The target is a GNAT family acetyltransferase from Umboniibacter. Its site is a mostly helical surface, bordered by a short stretch of strand and loop, and the design set against it is a 94-residue minibinder.

Target sequence: MRIYAAGLGDVPLIAPLFDSYRQFYQCQSDIAAATSYLYERLAADECHVFAAEHEGRIVGFTLLYASYCSLALMPIYILYDLYVDASARRLSVASKLMTAAEEFAKERGACRIQLETNHSNTTAIKLYETRGYELDTVYRAYIREFA

Starting binder: MKIRTRYKLTEEEEKILEQFLKVAEKAREAGKLGTETYISELPSGEKAKVTLITKKNFVLIVIEADDFVGFLILYDEGADFVILDKNPRLPKNR

Computed backbone of the complex, before any changes:
């Protein structure tokens, strides 16, 4: 299995999994929109994607957005998407993708990497805590929607 | 123009590329930003759902057929064209 940083030419290979990820979260399937989104973000250097290849197929990906910590005066990364195809769920793909993302963030000088997950996603929570992620008990996140 | 395909195309895949490269170039010349979805007949006679997305810096065409999905991305420096089998197995070796 190989983990690598995805480039623009990899977008068509990743887009089907990204569409599946969105469907897992109850979005309508739209491969064209998913492809356009990924291409536009990568072309503008607005996200970073790592792909997991197993036996010649892309079986997982993770997507990071860069952000900043004003108090540390340092960059941070948000591990926004993490998805592994059902056929590859027992191959430690998620953990390997997270390792690549964490190493990337460190190499870019980030002071931390952070993520959000559904309160009920006990499998993901266990993975994150095993990897040393800590629950934020100090701050609340508030959302105001405009649509 | 440089067209990147990642592997050698079959004759049928080359015909699909030729068909949709014309569509993409026309869309780029017209400059009308937005998204269109329609049914198009492929060179084989098969009908496919086609989505054309025109952005300032690229044109994307996604071709959804019964057994494959095609991607054509046209930009200033060239194009990328990829055909993926809808079967979750490995892409064809070429």
């Amino acid at each position: 299995m190989r983990i690598y940083a995805a480039g623009l030419g990899d977008v068509p290979l990743i887009a089907p999994l990204f569409d599946s990820y969105r469907q897992f979260y109850q979005c309508q399937s739209d491969i064209a929109a998913a492809t356009s989104y990924l291409y536009e973000r990568l072309a503008a250097d607005e996200c970073h994607v790592f792909a997991a290849e197993h036996e010649g197929r892309i079986v997982g990906f993770t997507l990071l957005y860069a952000s900043y910590c004003s108090l540390a005066l340092m960059p941070i990364y948000i591990l926004y998407d993490l998805y592994v195809d059902a056929s590859a769920r027992r191959l430690s793909v998620a953990s390997k993708l997270m390792t690549a993302a964490e190493e990337f963030a460190k190499e870019r000088g980030a002071c931390r990497i952070q993520l959000e997950t559904n309160h009920s996603n006990t499998t993901a929570i266990k993975l994150y805590e095993t990897r040393g992620y800590e629950l934020d008990t100090v701050y609340r996140a508030y959302i105001r929607e405009f649509a | 123009m440089k067209i990147r395909t990642r592997y050698k195309l079959t004759e049928e895949e080359e015909k699909i590329l030729e068909q949709f490269l014309k569509v993409a170039e026309k869309a780029r010349e017209a400059g009308k930003l937005g998204t269109e979805t329609y049914i198009s007949e492929l060179p084989s006679g098969e009908k496919a759902k086609v989505t054309l997305i025109t952005k300032k810096n690229f044109v994307l065409i996604v071709i959804e057929a019964d057994d494959f999905v095609g991607f054509l991305i046209l930009y200033d420096e060239g194009a990328d064209f990829v055909i993926l089998d809808k079967n979750p197995r490995l892409p064809k070796n070429r």

All structures and outcomes here are computed rather than measured.

At the start, the binder lays a sheet across the target's helices. Binder F71, V82 and L84 cover a nonpolar patch around target P12, L13 and P16, with F71 also reaching I31 and T35. Binder T51, I53, L60 and V62 lie along target A32, T35 and S36, while binder F58 and I73 meet target Y39. Salt bridges join binder R6 to target D10 and binder K55 to target E40.

Each candidate is built from, and compared with, the best design so far, called the parent. All mutations are in the binder.

## Candidate 1

The first look is at R6H, F71K and P88E. Predicted call: greatly reduced binding.

In the parent, loop residue R6 pairs with target D10, hydrogen-bonds to the G9 backbone and leans on L13. Binder F71, on strand 4, spans target P12, I31 and T35, while binder P88 only grazes target R57. The candidate cannot be placed reliably, so its contacts are unknown. Plausibly, histidine lacks the reach and charge for the salt bridge, and lysine puts a charge on a largely nonpolar surface. The starting design remains the parent.

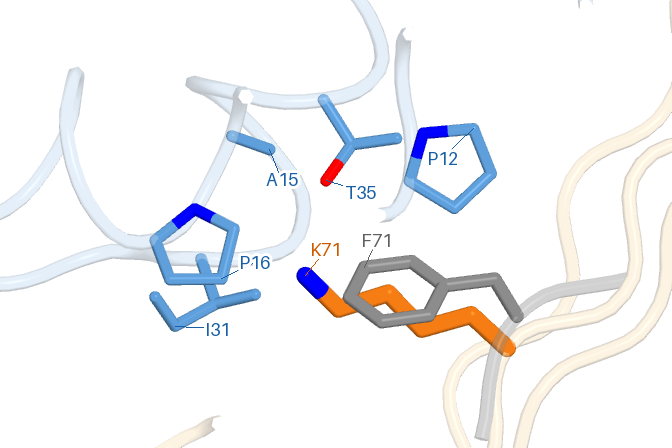
F71K, with the old side chain in gray, the new one in orange, and target P12, A15, P16, I31 and T35 in blue. Dashes in these pictures mark polar contacts in a single prediction; the text counts only contacts that most of the models share.

## Candidate 2

V62I, F71H and V82G in the binder: predicted to be a far poorer binder than the parent.

Binder V62, on strand 3, rests on target A32, and binder V82, on strand 5, joins F71 against target P12. No dependable complex emerges after the mutations. Histidine keeps a ring but is more polar, and glycine removes a side chain while favoring strands less. Thinner cover over P12 is a reasonable inference, though crowding by isoleucine is also possible. None is kept.

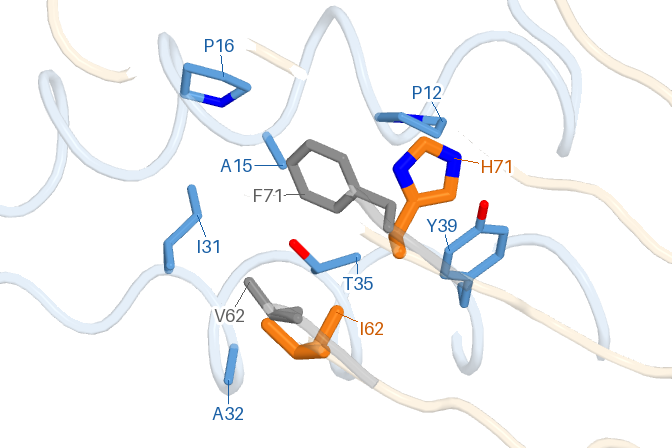
F71H and V62I among target P12, P16, I31, A32, T35 and Y39.

## Candidate 3

Comment on R6K, F71L and L90I: the set seems to hurt predicted binding badly.

These look conservative, yet the binder finds no well-defined position on the target. Lysine retains the charge that pairs with target D10 but lacks arginine's broad hydrogen-bonding group. Leucine is nonpolar but may not span target P12, I31 and T35 as the ring does. Binder L90, in a loop, only brushes target R57 in the parent, making it a less obvious suspect. The parent stands.

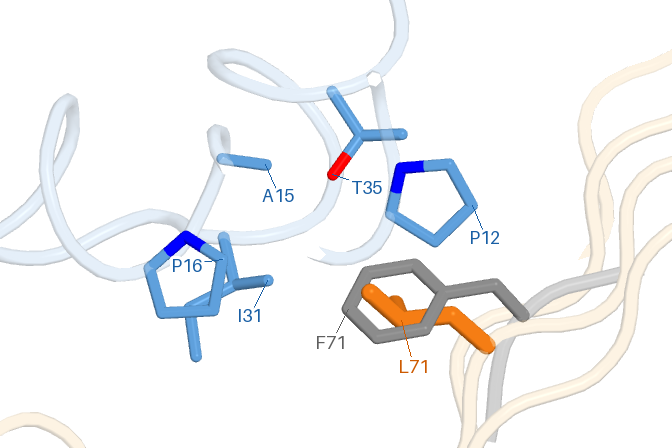
F71L beside target P12, A15, P16, I31 and T35.

## Candidate 4

Against the target, the T51S, Y75N, N87E form is predicted to perform better than the parent.

Loop residue Y75 makes only glancing contact with target Y39, whereas N75 hydrogen-bonds to it. On strand 2, S51 gives up most of threonine's packing against target A32, and binder position 87 has no lasting contact in either form. Binder F71 also gains target P16. A short amide suits a tyrosine hydroxyl and may explain the gain, but Y75N is not tested alone. All three mutations pass into the new parent.

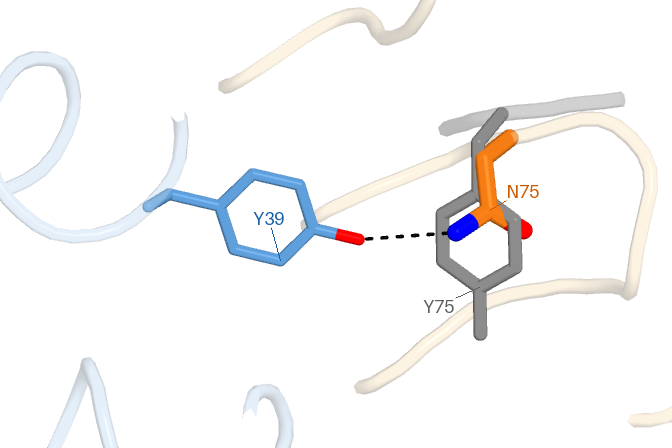
Y75N next to target Y39.

## Candidate 5

The sequence containing I53V, I73L and L84M is expected to bind the target more loosely.

On strand 2, the shorter V53 only skims target A32 and S36, where isoleucine sits snugly. On strand 4, L73 keeps target Y39 but loses the P12 contact that I73 makes in this parent. On strand 5, M84 holds target L13 and lets go of P16. All three stay hydrophobic, so the cost probably lies in shape and accumulated losses of packing. Candidate 4 remains the parent.

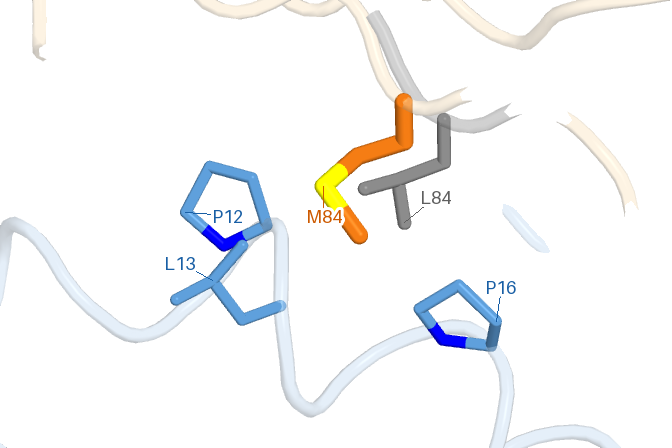
L84M facing target P12, L13 and P16.

## Candidate 6

Modeled here are E29K, F58Y and E87D, which appear to leave binding about unchanged.

On strand 3, Y58 preserves the ring's contacts with target Y39 and E40 and adds hydrogen bonds to S36 and E40. Meanwhile, binder I53 loses its packing against target S36, as does binder K55 against target E40, so gains and losses may cancel. Binder positions 29, in a helix, and 87, in a loop, never engage the target consistently. The mutations are not carried forward.

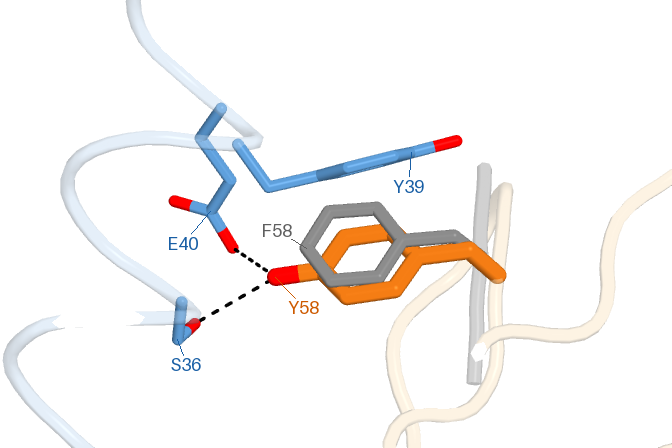
F58Y with target S36, Y39 and E40.

## Candidate 7

Next under examination are K55T, F58L and E64K. Predicted call: much weaker binding.

The parent holds target E40 with both the charge of K55 and the ring of F58, and its E64 lies against target I31. The candidate has no trustworthy placement. Threonine cannot form the salt bridge, leucine offers less surface to target Y39 and E40, and E64K reverses a charge at the interface. Any of these could contribute, and all are dropped.

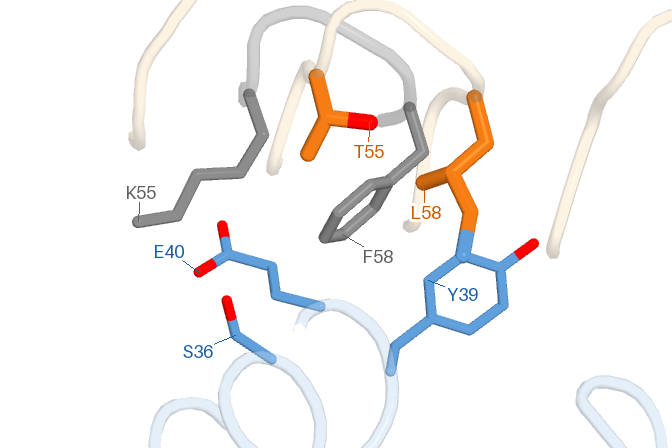
F58L and K55T near target S36, Y39 and E40.

## Candidate 8

R6Y, N75D and V82W in the binder: computed to bind far less well than the parent.

Y6 loses the salt bridge to target D10 and the contact with L13, leaving a faint touch on G9. Binder D75 retains the hydrogen bond to target Y39. The bulky W82 reaches target G9 and L13 as well as P12, but the binder shifts and its L84 comes off target P16. The extra surface apparently cannot offset the lost charge pair and altered seating. The parent is unchanged.

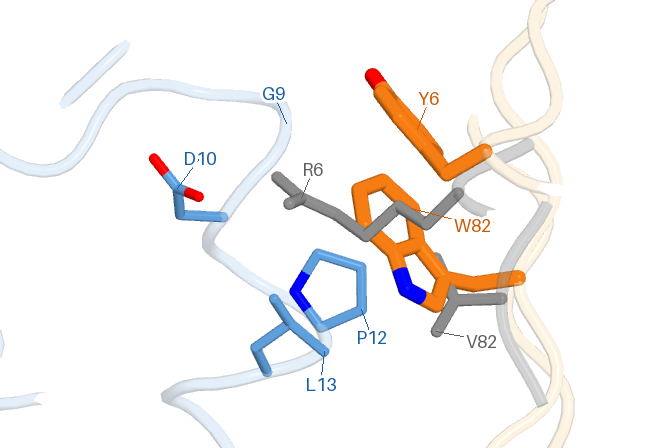
V82W and R6Y around target G9, D10, P12 and L13.

## Candidate 9

Note on R6H, L60M and F71D: together they seem to damage modeled binding severely.

Binder L60, on strand 3, sits against target T35 and S36, and binder F71 covers target P12, P16, I31 and T35. The mutated complex is too uncertain to read. Burying aspartate in place of that ring should be costly, and histidine again puts the salt bridge to target D10 at risk. The effect of methionine cannot be separated from theirs. Nothing is retained.

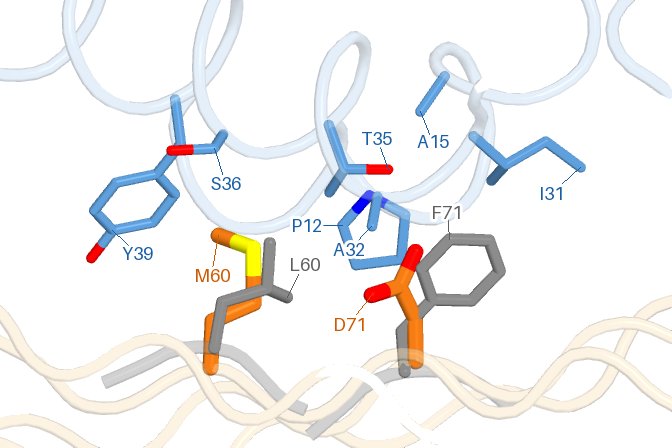
F71D and L60M opposite target P12, I31, A32, T35, S36 and Y39.

## Candidate 10

The K55R, V62F, I73W form performs far worse than the parent in the prediction.

Binder V62 fits against target A32, and binder I73 against target P12 and Y39. With large aromatics at both positions, no convincing bound arrangement appears. The rings may hold the sheet away from the helices. Arginine could in principle still pair with target E40, but there are no reliable contacts to check. The parent stays.

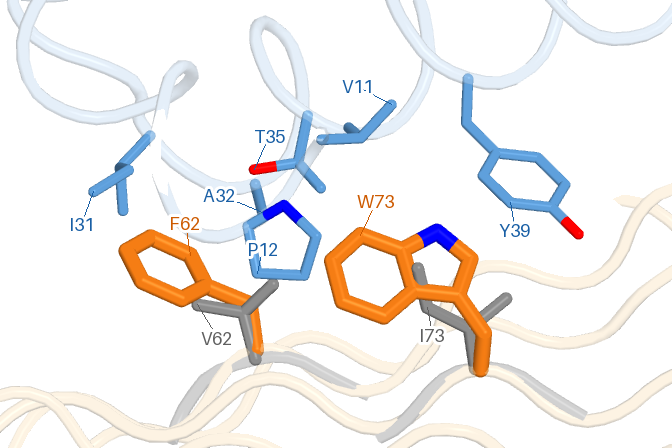
I73W and V62F, overlaid on the parent's pose, with target V11, P12, I31, A32, T35 and Y39.

## Candidate 11

With K55Y, F58W and E87N, the sequence is predicted to hold the target much more loosely.

On strand 2, Y55 still lies against target E40, but a neutral hydrogen bond replaces the salt bridge. Binder W58 keeps target Y39 and E40, and binder N87, like the glutamate before it, has no stable partner. The missing charge pair is the clearest difference, although tryptophan's bulk may carry a cost that the contacts do not show. The set is discarded.

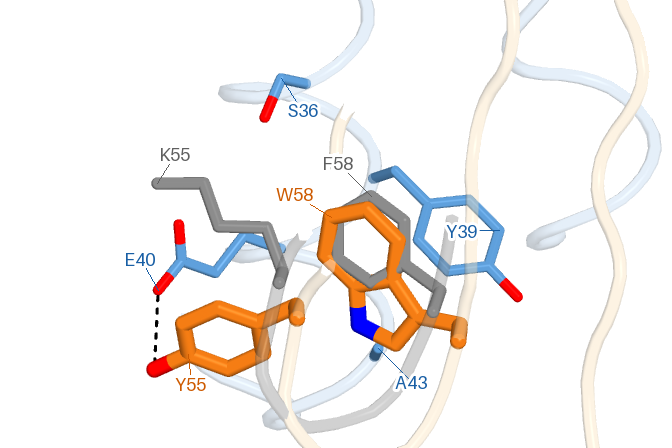
F58W and K55Y alongside target S36, Y39, E40 and A43.

## Candidate 12

This model carries I53N, F58Y and V82S, and they appear to impair binding greatly.

N53 leaves target S36 and hardly reaches A32. Binder S82 still meets target P12, now with a polar group. Y58 again hydrogen-bonds to target S36 and E40, but binder K55 loses both its packing and its salt bridge there, and binder F71 loses target T35. New contacts from binder L60 to target A32 and binder P88 to target R57 do not compensate. Since F58Y is tolerated in candidate 6, suspicion falls mainly on the two polar replacements. The parent holds.

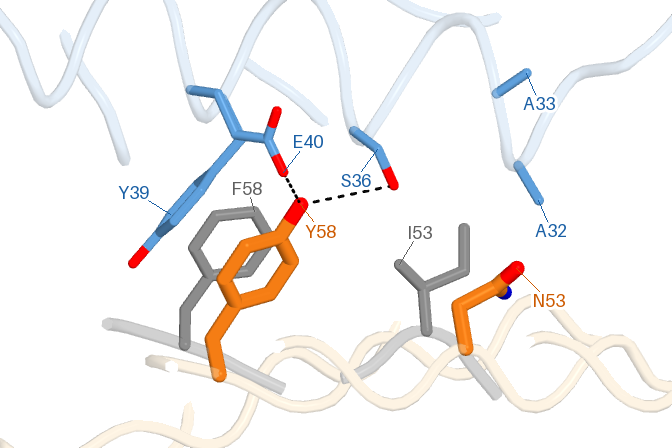
F58Y and I53N along target A32, A33, S36, Y39 and E40.

## Candidate 13

Now considered are R6L, F58L and I73A. Predicted call: a large drop in binding.

The binder's position is unresolved, leaving only the parent's contacts to reason from. Leucine at 6 cannot pair with target D10. The other mutations shrink both side chains that pack against target Y39, and alanine is probably too short to reach P12. Two parts of the interface may therefore weaken at once. None of the three is adopted.

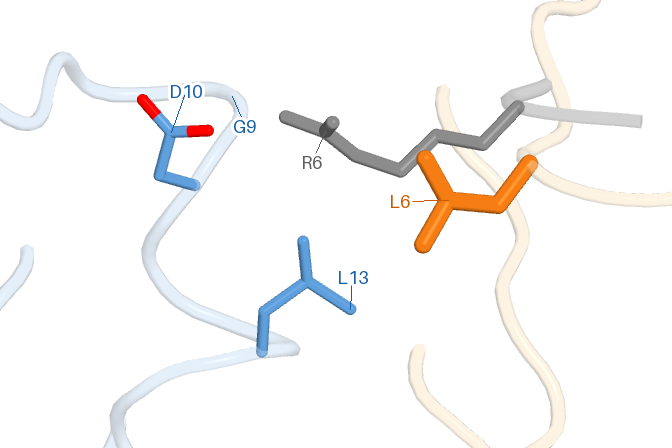
R6L by target G9, D10 and L13.

## Candidate 14

I53S, F71W and N75I in the binder: expected to be a much poorer binder than the parent.

S53 no longer holds target A32 or S36. Binder W71 keeps the phenylalanine's partners and adds a hydrogen bond to target T35, while binder I75 trades the hydrogen bond to target Y39 for nonpolar contact. Binder L84 also loses target P16. These losses may outweigh the added bond, and whether tryptophan alone would be tolerated remains open. Candidate 4 is still the parent.

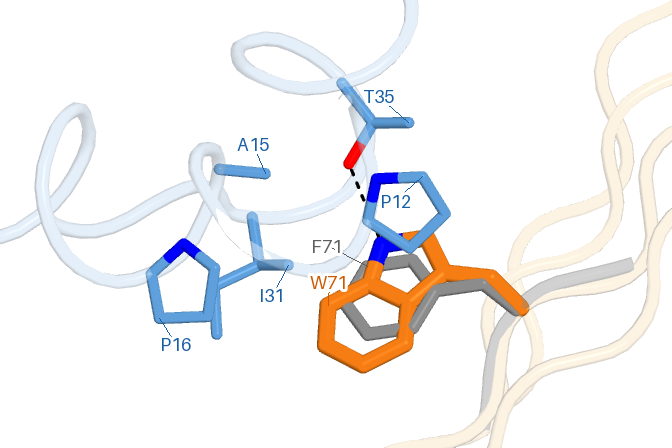
F71W amid target P12, A15, P16, I31 and T35.

## Candidate 15

Remark on I53T, F58Y and V82W: the combination seems to lower computed binding sharply.

T53 makes only light contact with target A32 and S36. Binder Y58 hydrogen-bonds to target S36 and E40, and binder W82 covers target G9 and P12. As in candidate 8, the other V82W design, the binder moves. Its L60 gains target A32, but its K55, I73 and L84 lose packing against target E40, P12 and P16, respectively. Tryptophan may be acting as a wedge. The parent is kept.

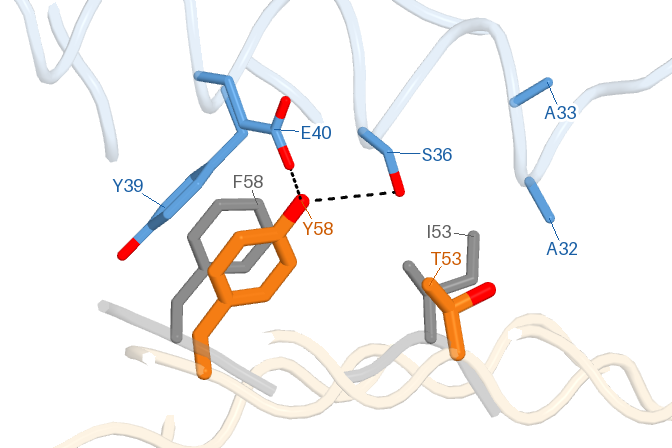
F58Y and I53T across from target A32, A33, S36, Y39 and E40.

## Candidate 16

Against the target, the I53V, E77D, P88L form is computed to outperform the parent.

Loop residue P88 has no persistent contact, whereas L88 settles on target P16, a suitable nonpolar partner, as binder L84 eases off L13 and P16. V53 only skims target A32 and S36, but binder L60 picks up the former and F58 the latter. Binder position 77 stays uninvolved, and binder R89 comes close to the like-charged target R57.

I53V also occurs in the weaker candidate 5, so P88L is the more tempting explanation, though it is not isolated. All three mutations enter the new parent.

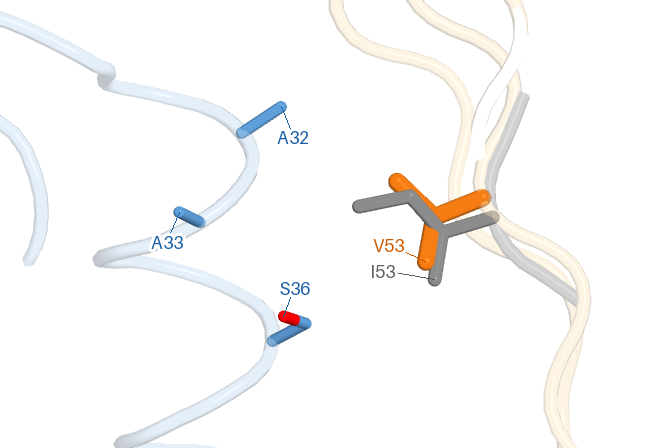
I53V beside target A32, A33 and S36.

## Candidate 17

The sequence carrying F71M, I73M and R89K is modeled as binding less tightly.

M71 keeps target P12 and P16 but loses I31 and T35, and M73 keeps target Y39 but loses P12. Neither flexible side chain spans the two helices as its predecessor does, which may explain the decline. In the loop, K89 remains against target R57 without arginine's hydrogen bond to the E55 backbone. Binder K55 and L60 also lose packing against target E40 and S36, respectively. Candidate 16 remains the parent.

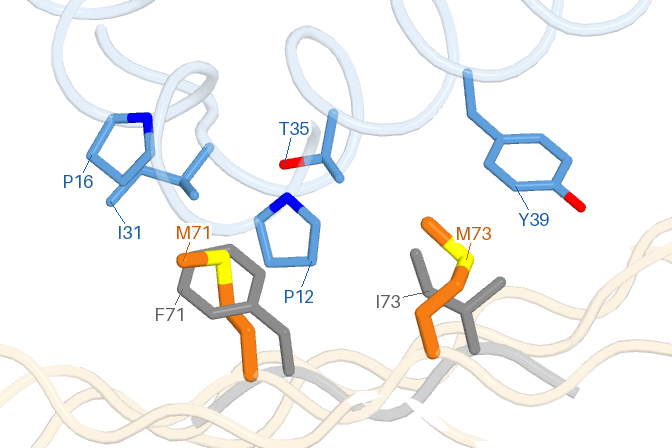
F71M and I73M with target P12, P16, I31, T35 and Y39.

## Candidate 18

The modeled mutations are F58W, L84F and L88M, and they appear to weaken binding drastically.

W58 retains target S36, Y39 and E40, M88 retains target P16, and F84 makes fuller contact with target P12, L13 and P16. Binder V69 gains target I31, while binder K55 loses its packing against target E40. These contacts do not explain so large a drop. F58W also appears in the much weaker candidate 11, which suggests, without establishing, that the larger ring fits poorly. The mutations are not kept.

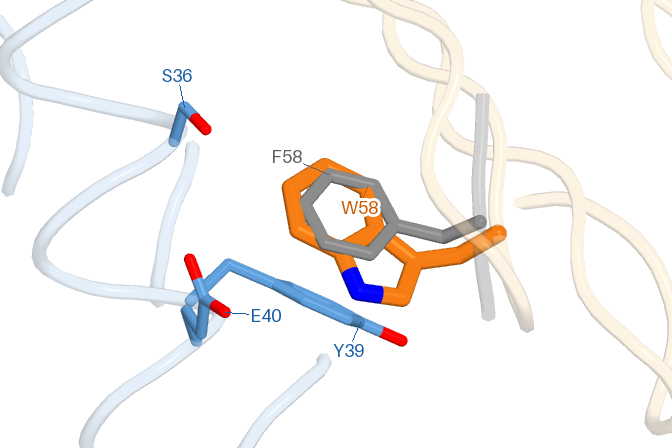
F58W against target S36, Y39 and E40.

## The resulting design

Candidate 16 is the best overall. It carries T51S, Y75N and N87E from candidate 4, plus I53V, E77D and P88L. It is predicted to bind far better than the starting design, and its interface is modeled with confidence.

Final binder: MKIRTRYKLTEEEEKILEQFLKVAEKAREAGKLGTETYISELPSGEKAKVSLVTKKNFVLIVIEADDFVGFLILNDDGADFVILDKELRLPKNR

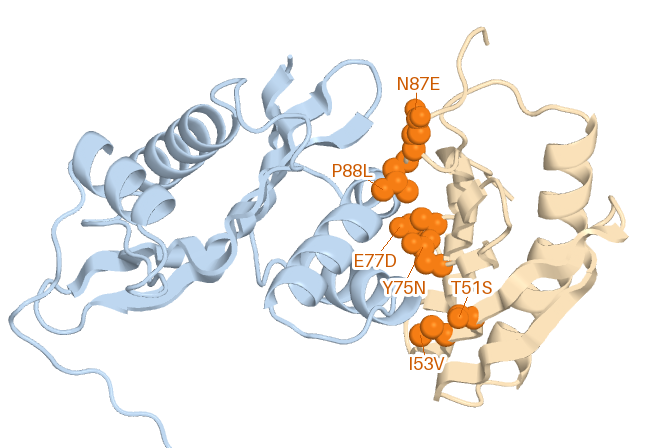
The whole final complex, with the target in pale blue, the binder in pale orange and the side chains that differ from the start as orange spheres.

## What this target wants

The predictions favor a closely fitted nonpolar sheet flanked by charge pairs, although mutations made in groups leave each position's role an inference. In the center, the preferred binder residues are F71 and I73, which link the target's P12 helix to the helix bearing I31, T35 and Y39. Medium-sized aliphatic residues complete the fit, with binder L60 and V62 around target A32 and binder V82 on target P12. Position 58 favors phenylalanine against target Y39 and E40, with tyrosine apparently tolerated.

At the edges, the predictions favor binder R6 paired with target D10 and binder K55 with target E40. The best design's loops add N75 hydrogen-bonded to target Y39, L88 on target P16, L90 on target L13, and R89 reaching the target E55 backbone.

The predictions disfavor designs that replace F71, give up either salt bridge, put polar residues at binder position 53, or introduce bulky rings such as phenylalanine at 62 or tryptophan at 58, 73 or 82. Extra contacts alone do not ensure better predicted binding; both improvements add loop contacts while preserving the central aromatics and both charge pairs.